The target was a predicted transcriptional regulator from Actinomycetes.

Target sequence: MVSRGELEQRVMEILWESSESRSVADVHAIMNEERELAYTTVMTVLDRLAKKGLARRELVNRAWQYEPADPQHAVVAREMAALLAGLRPAVRTEALVELSKSLSDEDRAALHAS

Starting binder sequence: GIEAAIRYFRRAMREFLEFFLEDLRELRAAADDDDDDDDDDDDDDLRDLVEDYAFMFREFLIYFYDQFLAQ

Backbone model:
Amino acid sequence: MVSRGELEQRVMEILWESSESRSVADVHAIMNEERELAYTTVMTVLDRLAKKGLARRELVNRAWQYEPADPQHAVVAREMAALLAGLRPAVRTEALVELSKSLSDEDRAALHAS
Amino acid sequence: GIEAAIRYFRRAMREFLEFFLEDLRELRAAADDDDDDDDDDDDDDLRDLVEDYAFMFREFLIYFYDQFLAQ
């Protein structure tokens, strides 16, 4: 079957792309258009994301409504920081230099204005 | 038809049970790390896990009925 990491990532993308909270049925309908998935699979993936703190949920009219716990940019920044923190200092510096070479002019300007 | 609904139900429940057993194994592994056996938190954690899966099962039954039996 499809790996759970792939399903978790796709579910998070759906939640980040949504302007409103989503029920299990909402997420299942979107994912099931891309590939056939059991409703229970989507249910358990959402439950695990909530237990991990990547999604938060509220019980509304006897159905869980899910939304991302953090905006996508915050999650990505945290993951990048964790990746860099695991490197030796010299390697980390070299990686940052290499990354800076690939930044768009827009992104570079945004970084300088911060 | 009814054969397709039964096939879907069996597949969905097999995957659901596998998720439950994975979570149960992880819960038991965490309890084994604790040297203190006087731990009310372990009983509460198991109860929470079972209640969580019972809630999801009931939600699935509603979905299944609406999609396959209510016409």

All structures described here, and every gain, loss or lack of change in affinity, were computed rather than measured.

## Step 1: F16W and E22R

Introducing F16W and E22R into the starting binder was expected to reduce affinity sharply. In the parent, Phe16 had rested on target Thr40 and Thr44, while Glu22 had paired with target Arg4 and Arg48. The variant could not be placed reliably, although crowding by the larger ring and repulsion between arginines were both plausible causes. The parent was kept.

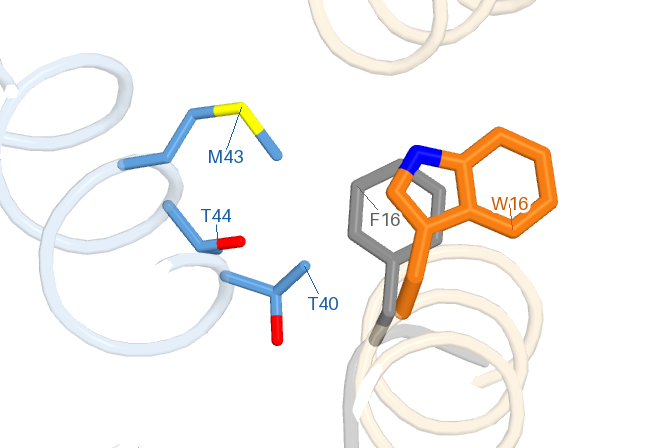
F16W near target Thr40, Met43 and Thr44, with the old side chain gray, the new one orange and target residues blue. These views use one predicted model apiece and draw its polar contacts as dashes; the text follows the consensus of the predictions, so the two can differ.

## Step 2: A12M and F16Y

A12M with F16Y was expected to reduce affinity greatly, and was discarded. Binder Met12 reached target Ala38 and Tyr39, while binder Tyr8 lost its contacts with both, suggesting that methionine had displaced it. Binder Tyr16 also exchanged target Thr44 for Met43, so either substitution could have contributed.

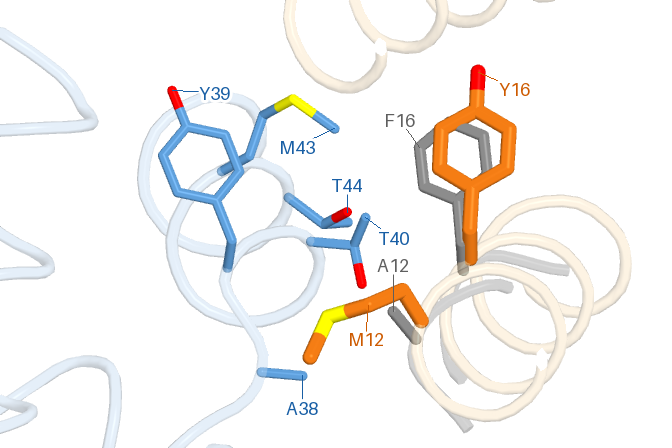
A12M and F16Y beside target Ala38, Tyr39, Thr40, Met43 and Thr44.

## Step 3: F19D, F55I, E59M and F60S

Together, F19D, F55I, E59M and F60S were expected to reduce affinity. Binder Phe19 had covered target Arg4, Thr41, Thr44 and Arg48, whereas aspartate engaged only Thr44. Binder Met59 took over from position 55 against target Trp64, but binder Ser60 scarcely reached target Tyr39 and Thr40. Removing the aromatic rings probably cost too much packing, and the parent stood.

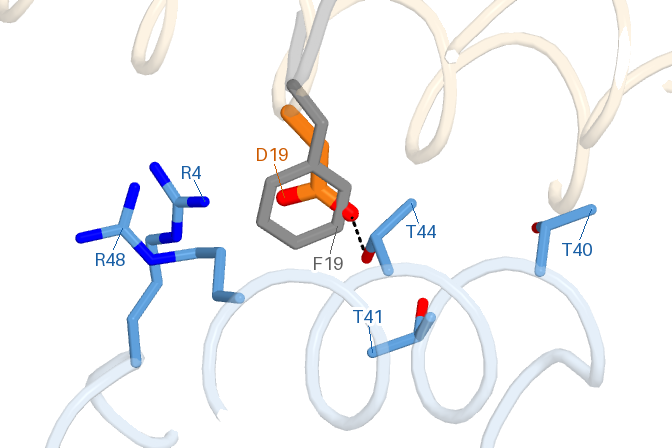
F19D among target Arg4, Thr41, Thr44 and Arg48.

## Step 4: F19H, L49A, D52T and E59Q

The combination of F19H, L49A, D52T and E59Q was expected to reduce affinity and was dropped. Binder His19 lay against target Thr44 alone, and binder Gln59 traded packing on target Met43 for a hydrogen bond to the Arg62 backbone. Salt bridges from binder Asp52 to target Lys51 and Arg57 vanished, as did that from binder Glu22 to target Arg48. No single cause could be isolated.

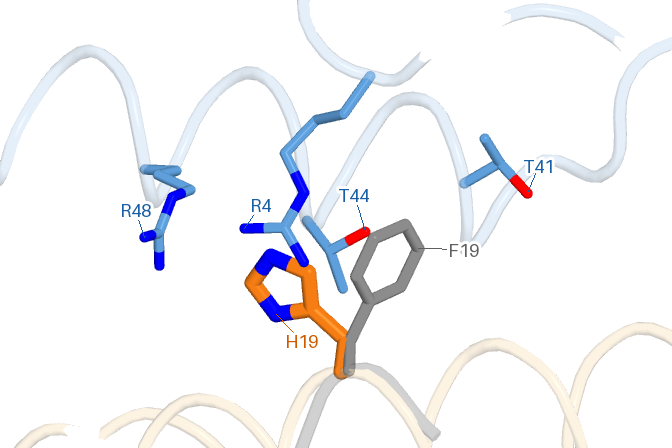
F19H with target Arg4, Thr41, Thr44 and Arg48.

## Step 5: F19W and E22Q

With F19W and E22Q, affinity was expected to remain about the same. Binder Trp19 kept broad coverage, gaining target Val45 while leaving Arg48. The neutral Gln22 of the binder could not form salt bridges, but its neighbor Asp23 gained one to target Arg4, perhaps compensating. Neither substitution was adopted.

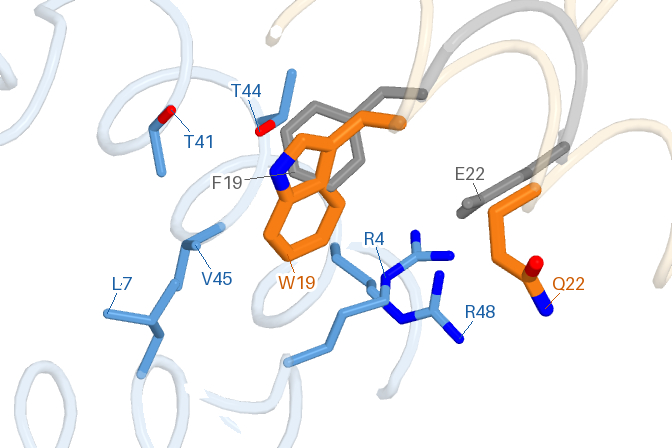
F19W and E22Q near target Arg4, Thr41, Thr44, Val45 and Arg48.

## Step 6: E15T and F19T

E15T and F19T were expected to enhance affinity, and this variant became the parent. Binder Thr15 gave up the glutamate's hydrogen bond to target Thr41, and binder Thr19 retained only target Thr44 from the patch that phenylalanine had covered. These diminished contacts did not explain the gain.

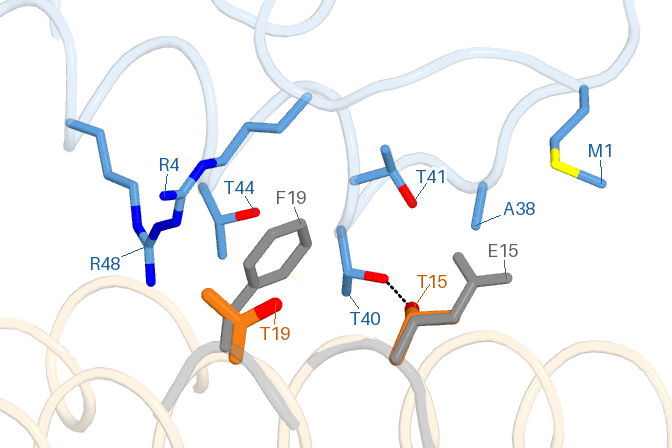
E15T and F19T facing target Arg4, Thr40, Thr41, Thr44 and Arg48.

## Step 7: R11Q, A12I, F16D and E22D

Combining R11Q, A12I, F16D and E22D was expected to reduce affinity severely, and no dependable binding arrangement emerged. In the parent, which was retained, Arg11 had paired with target Glu36, and Ala12 and Phe16 had both contacted target Thr40. Burying a charged aspartate in place of phenylalanine may have been especially costly.

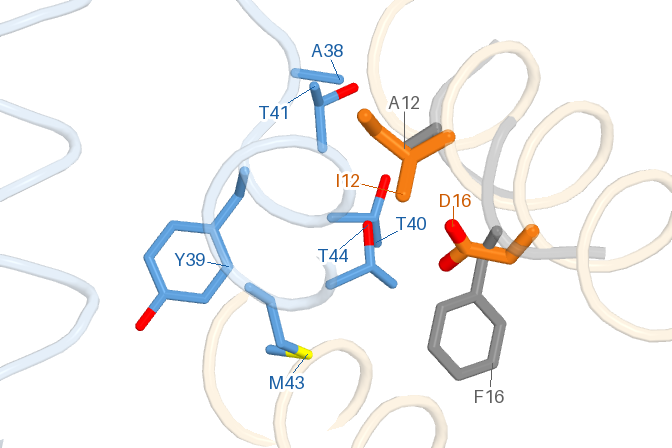
F16D and A12I, overlaid on the parent's pose, near target Ala38, Thr40, Met43 and Thr44.

## Step 8: A5H and D23S

For A5H with D23S, a large reduction in affinity was expected, so neither was kept. Binder position 5 made no lasting target contact in either form, which pointed toward D23S. Serine removed the salt bridge to target Arg48, and a replacement bridge from binder Glu26 apparently did not make up for it.

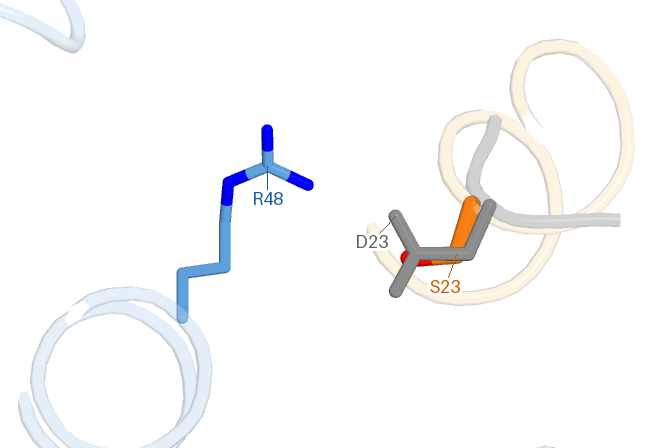
D23S beside target Arg48.

## Step 9: T15V, T19H, D52S and M56L

T15V, T19H, D52S and M56L were jointly expected to enhance affinity, and all were carried forward. Binder Val15 settled against target Ala38, Thr40 and Thr41, while binder His19 added a hydrogen bond to Thr41. Binder Ser52 replaced the salt bridges to target Lys51 and Arg57 with a hydrogen bond to Lys51, also removing a negative charge near target Asp47. Binder Leu56 preserved the packing on target Met43, Thr44 and Asp47.

Closer packing and less repulsion may have outweighed the polar contacts lost by binder Tyr8, Arg11 and Ala12. Histidine at position 19 had also appeared in the unfavorable step 4, a reminder that a group's outcome cannot be assigned to each member.

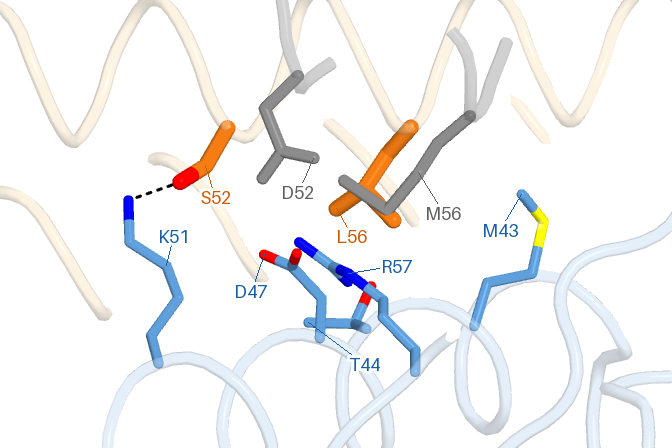
M56L and D52S with target Met43, Thr44, Asp47, Lys51 and Arg57.

## Step 10: F16Q, H19R, F55T and E59D

The set F16Q, H19R, F55T and E59D was expected to reduce affinity drastically and was rejected. The parent had used Phe16 against target Thr40 and Met43, His19 against target Thr41 and Thr44, and Phe55 and Glu59 against target Trp64. The variant's placement was uncertain, possibly because packing on both binder helices had been disturbed at once.

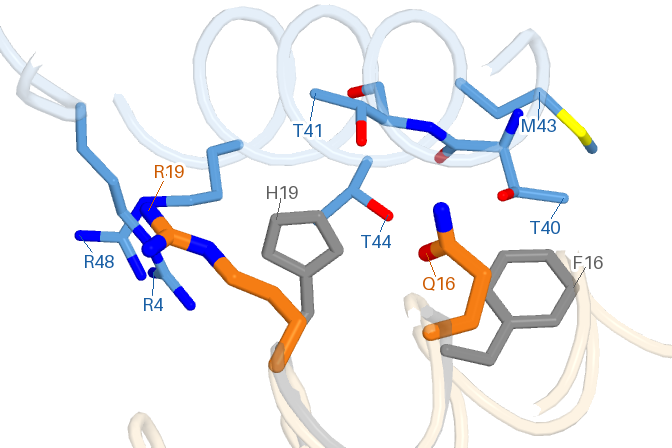
H19R and F16Q, superimposed on the parent's pose, near target Arg4, Thr40, Thr41, Met43 and Thr44.

## Step 11: A12I, V15I, E22A and S52Q

From A12I, V15I, E22A and S52Q, a steep reduction in affinity was expected, leaving the parent in place. With no trustworthy model of the complex, explanations were tentative. Alanine could not maintain binder Glu22's salt bridge to target Arg4, and the larger isoleucines may have fitted poorly around target Thr40.

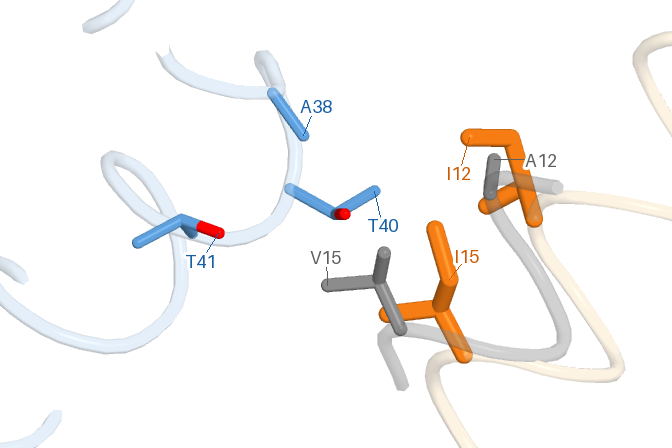
V15I and A12I near target Ala38, Thr40 and Thr41.

## Step 12: E26W and Y63L

E26W plus Y63L was expected to reduce affinity markedly and went no further. Binder Trp26 forfeited a salt bridge to target Arg48, and binder Glu22 lost its hold on target Arg4. Binder Leu63 still touched target Tyr39. Bulk disrupting the charged patch was a possible cause, although the missing aromatic ring at position 63 could also have mattered.

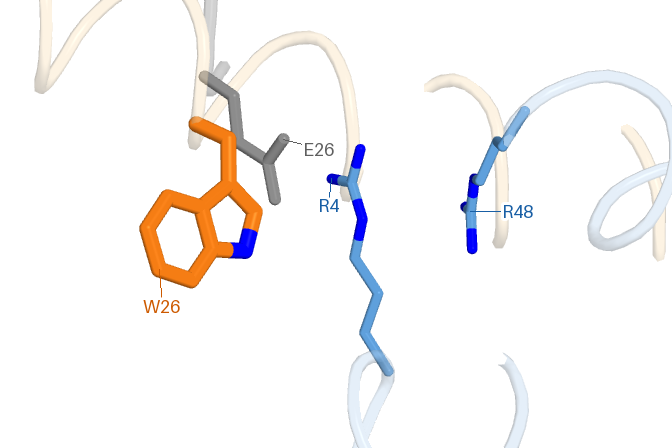
E26W with target Arg4 and Arg48.

## Step 13: E59D and Y63F

Making E59D and Y63F was expected to reduce affinity, and the parent was retained. The binder's shorter Asp59 hydrogen-bonded to target Tyr39 instead of Trp64, and its Phe63 additionally reached target His28. The binder shifted, separating its Val15 from target Ala38 and its His19 from target Thr41. Chemically conservative substitutions on one helix had thus altered contacts on the other.

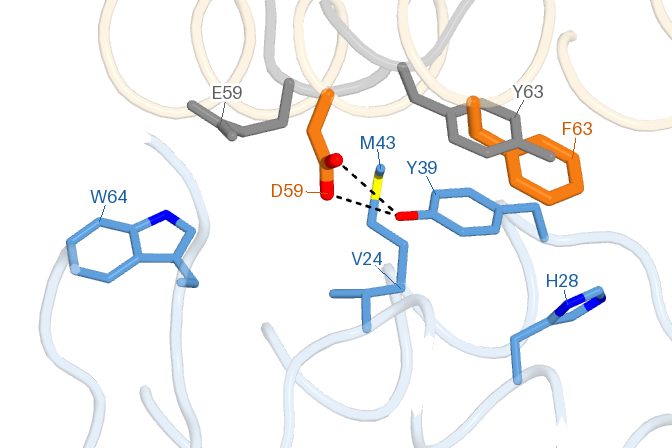
E59D and Y63F among target His28, Tyr39, Met43 and Trp64.

## Step 14: A12E

A12E alone was expected to enhance affinity, giving a new parent. Binder Ala12 had only grazed target Thr40. Glutamate lay against target Ala38, Tyr39 and Thr40, hydrogen-bonding to the backbone of the latter two and to the Thr40 side chain. These residues lay where a loop entered a helix, so the carboxylate probably capped exposed backbone NH groups. Elsewhere, binder Glu26 and Asp66 gained salt bridges to target Arg4 and Arg62, respectively.

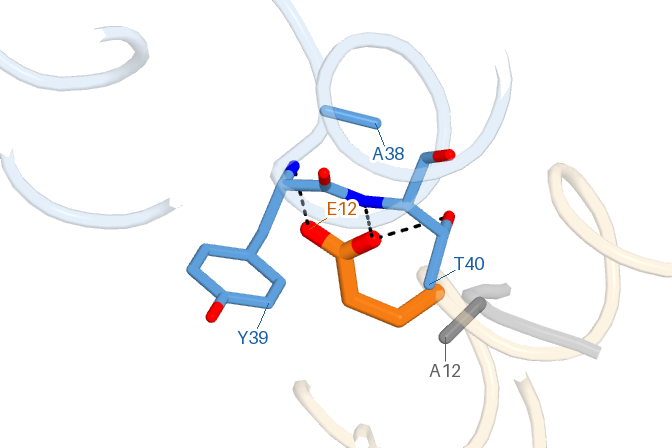
A12E beside target Ala38, Tyr39 and Thr40.

## Step 15: E12L, E22D, F60I and D66Y

E12L, E22D, F60I and D66Y were expected to reduce affinity substantially, and none was kept. The nonpolar side chain of binder Leu12 could not reproduce glutamate's hydrogen bonds, consistent with the capping interpretation. However, binder Asp22 also lost target Arg4, binder Ile60 lost target Tyr39, and binder Tyr66 exchanged the salt bridge to target Arg62 for a hydrogen bond.

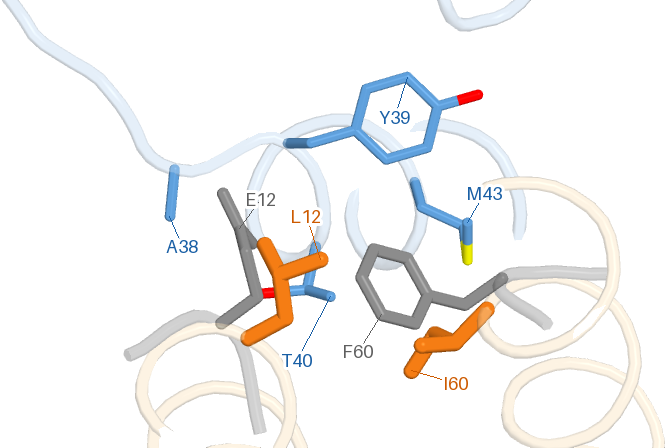
E12L and F60I near target Ala38, Tyr39, Thr40 and Met43.

## Step 16: E26Q and S52T

E26Q and S52T were expected to leave affinity essentially unchanged, so the parent stayed. Binder Thr52 kept the hydrogen bond to target Lys51 and added packing against it. This may have offset the loss of salt bridges from binder positions 22 and 26 to target Arg4.

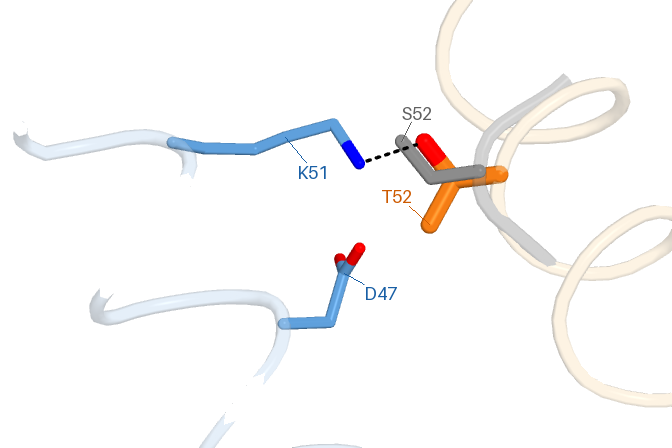
S52T with target Asp47 and Lys51.

## The resulting design

The best design came from step 14 and carried A12E, E15V, F19H, D52S and M56L, which together were expected to enhance affinity greatly over the start. Its interface was modelled with confidence.

Final binder sequence: GIEAAIRYFRREMRVFLEHFLEDLRELRAAADDDDDDDDDDDDDDLRDLVESYAFLFREFLIYFYDQFLAQ

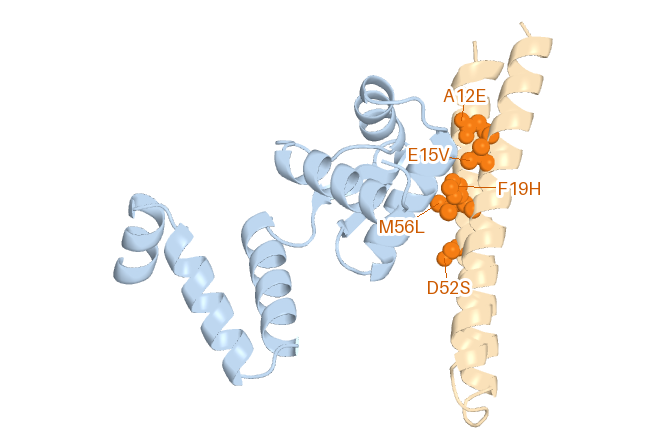
The final complex, with the target pale blue, the binder pale orange and side chains that differ from the start as orange spheres.

On the binder's first helix, the predictions favored glutamate at position 12 to hydrogen-bond with target Tyr39 and Thr40, the only gain traced to a single substitution. Beside it, compact Val15 and aromatic Phe16 covered target Ala38 and Thr40. Binder position 19 accepted varied uncharged side chains, with histidine offering a hydrogen bond to target Thr41. Acidic residues at binder positions 22, 23 and 26 complemented target Arg4 and Arg48; Asp23 appeared most important, since variants with glutamine at 22 or 26 were tolerated.

On the second helix, the predictions favored a small hydroxyl side chain at position 52 near target Asp47 and Lys51, leucine at 56 against target Met43 and Thr44, and glutamate at 59 reaching target Trp64. Aromatic rings at binder positions 55, 60 and 63 covered target Trp64 and Tyr39.

The predictions argued against replacing binder Phe16, placing large hydrophobic residues at 12 or 26, introducing charge at 19, shortening the glutamates at 22 or 59, and removing the second helix's interface rings. Each of these cautions rested on substitutions made in combination.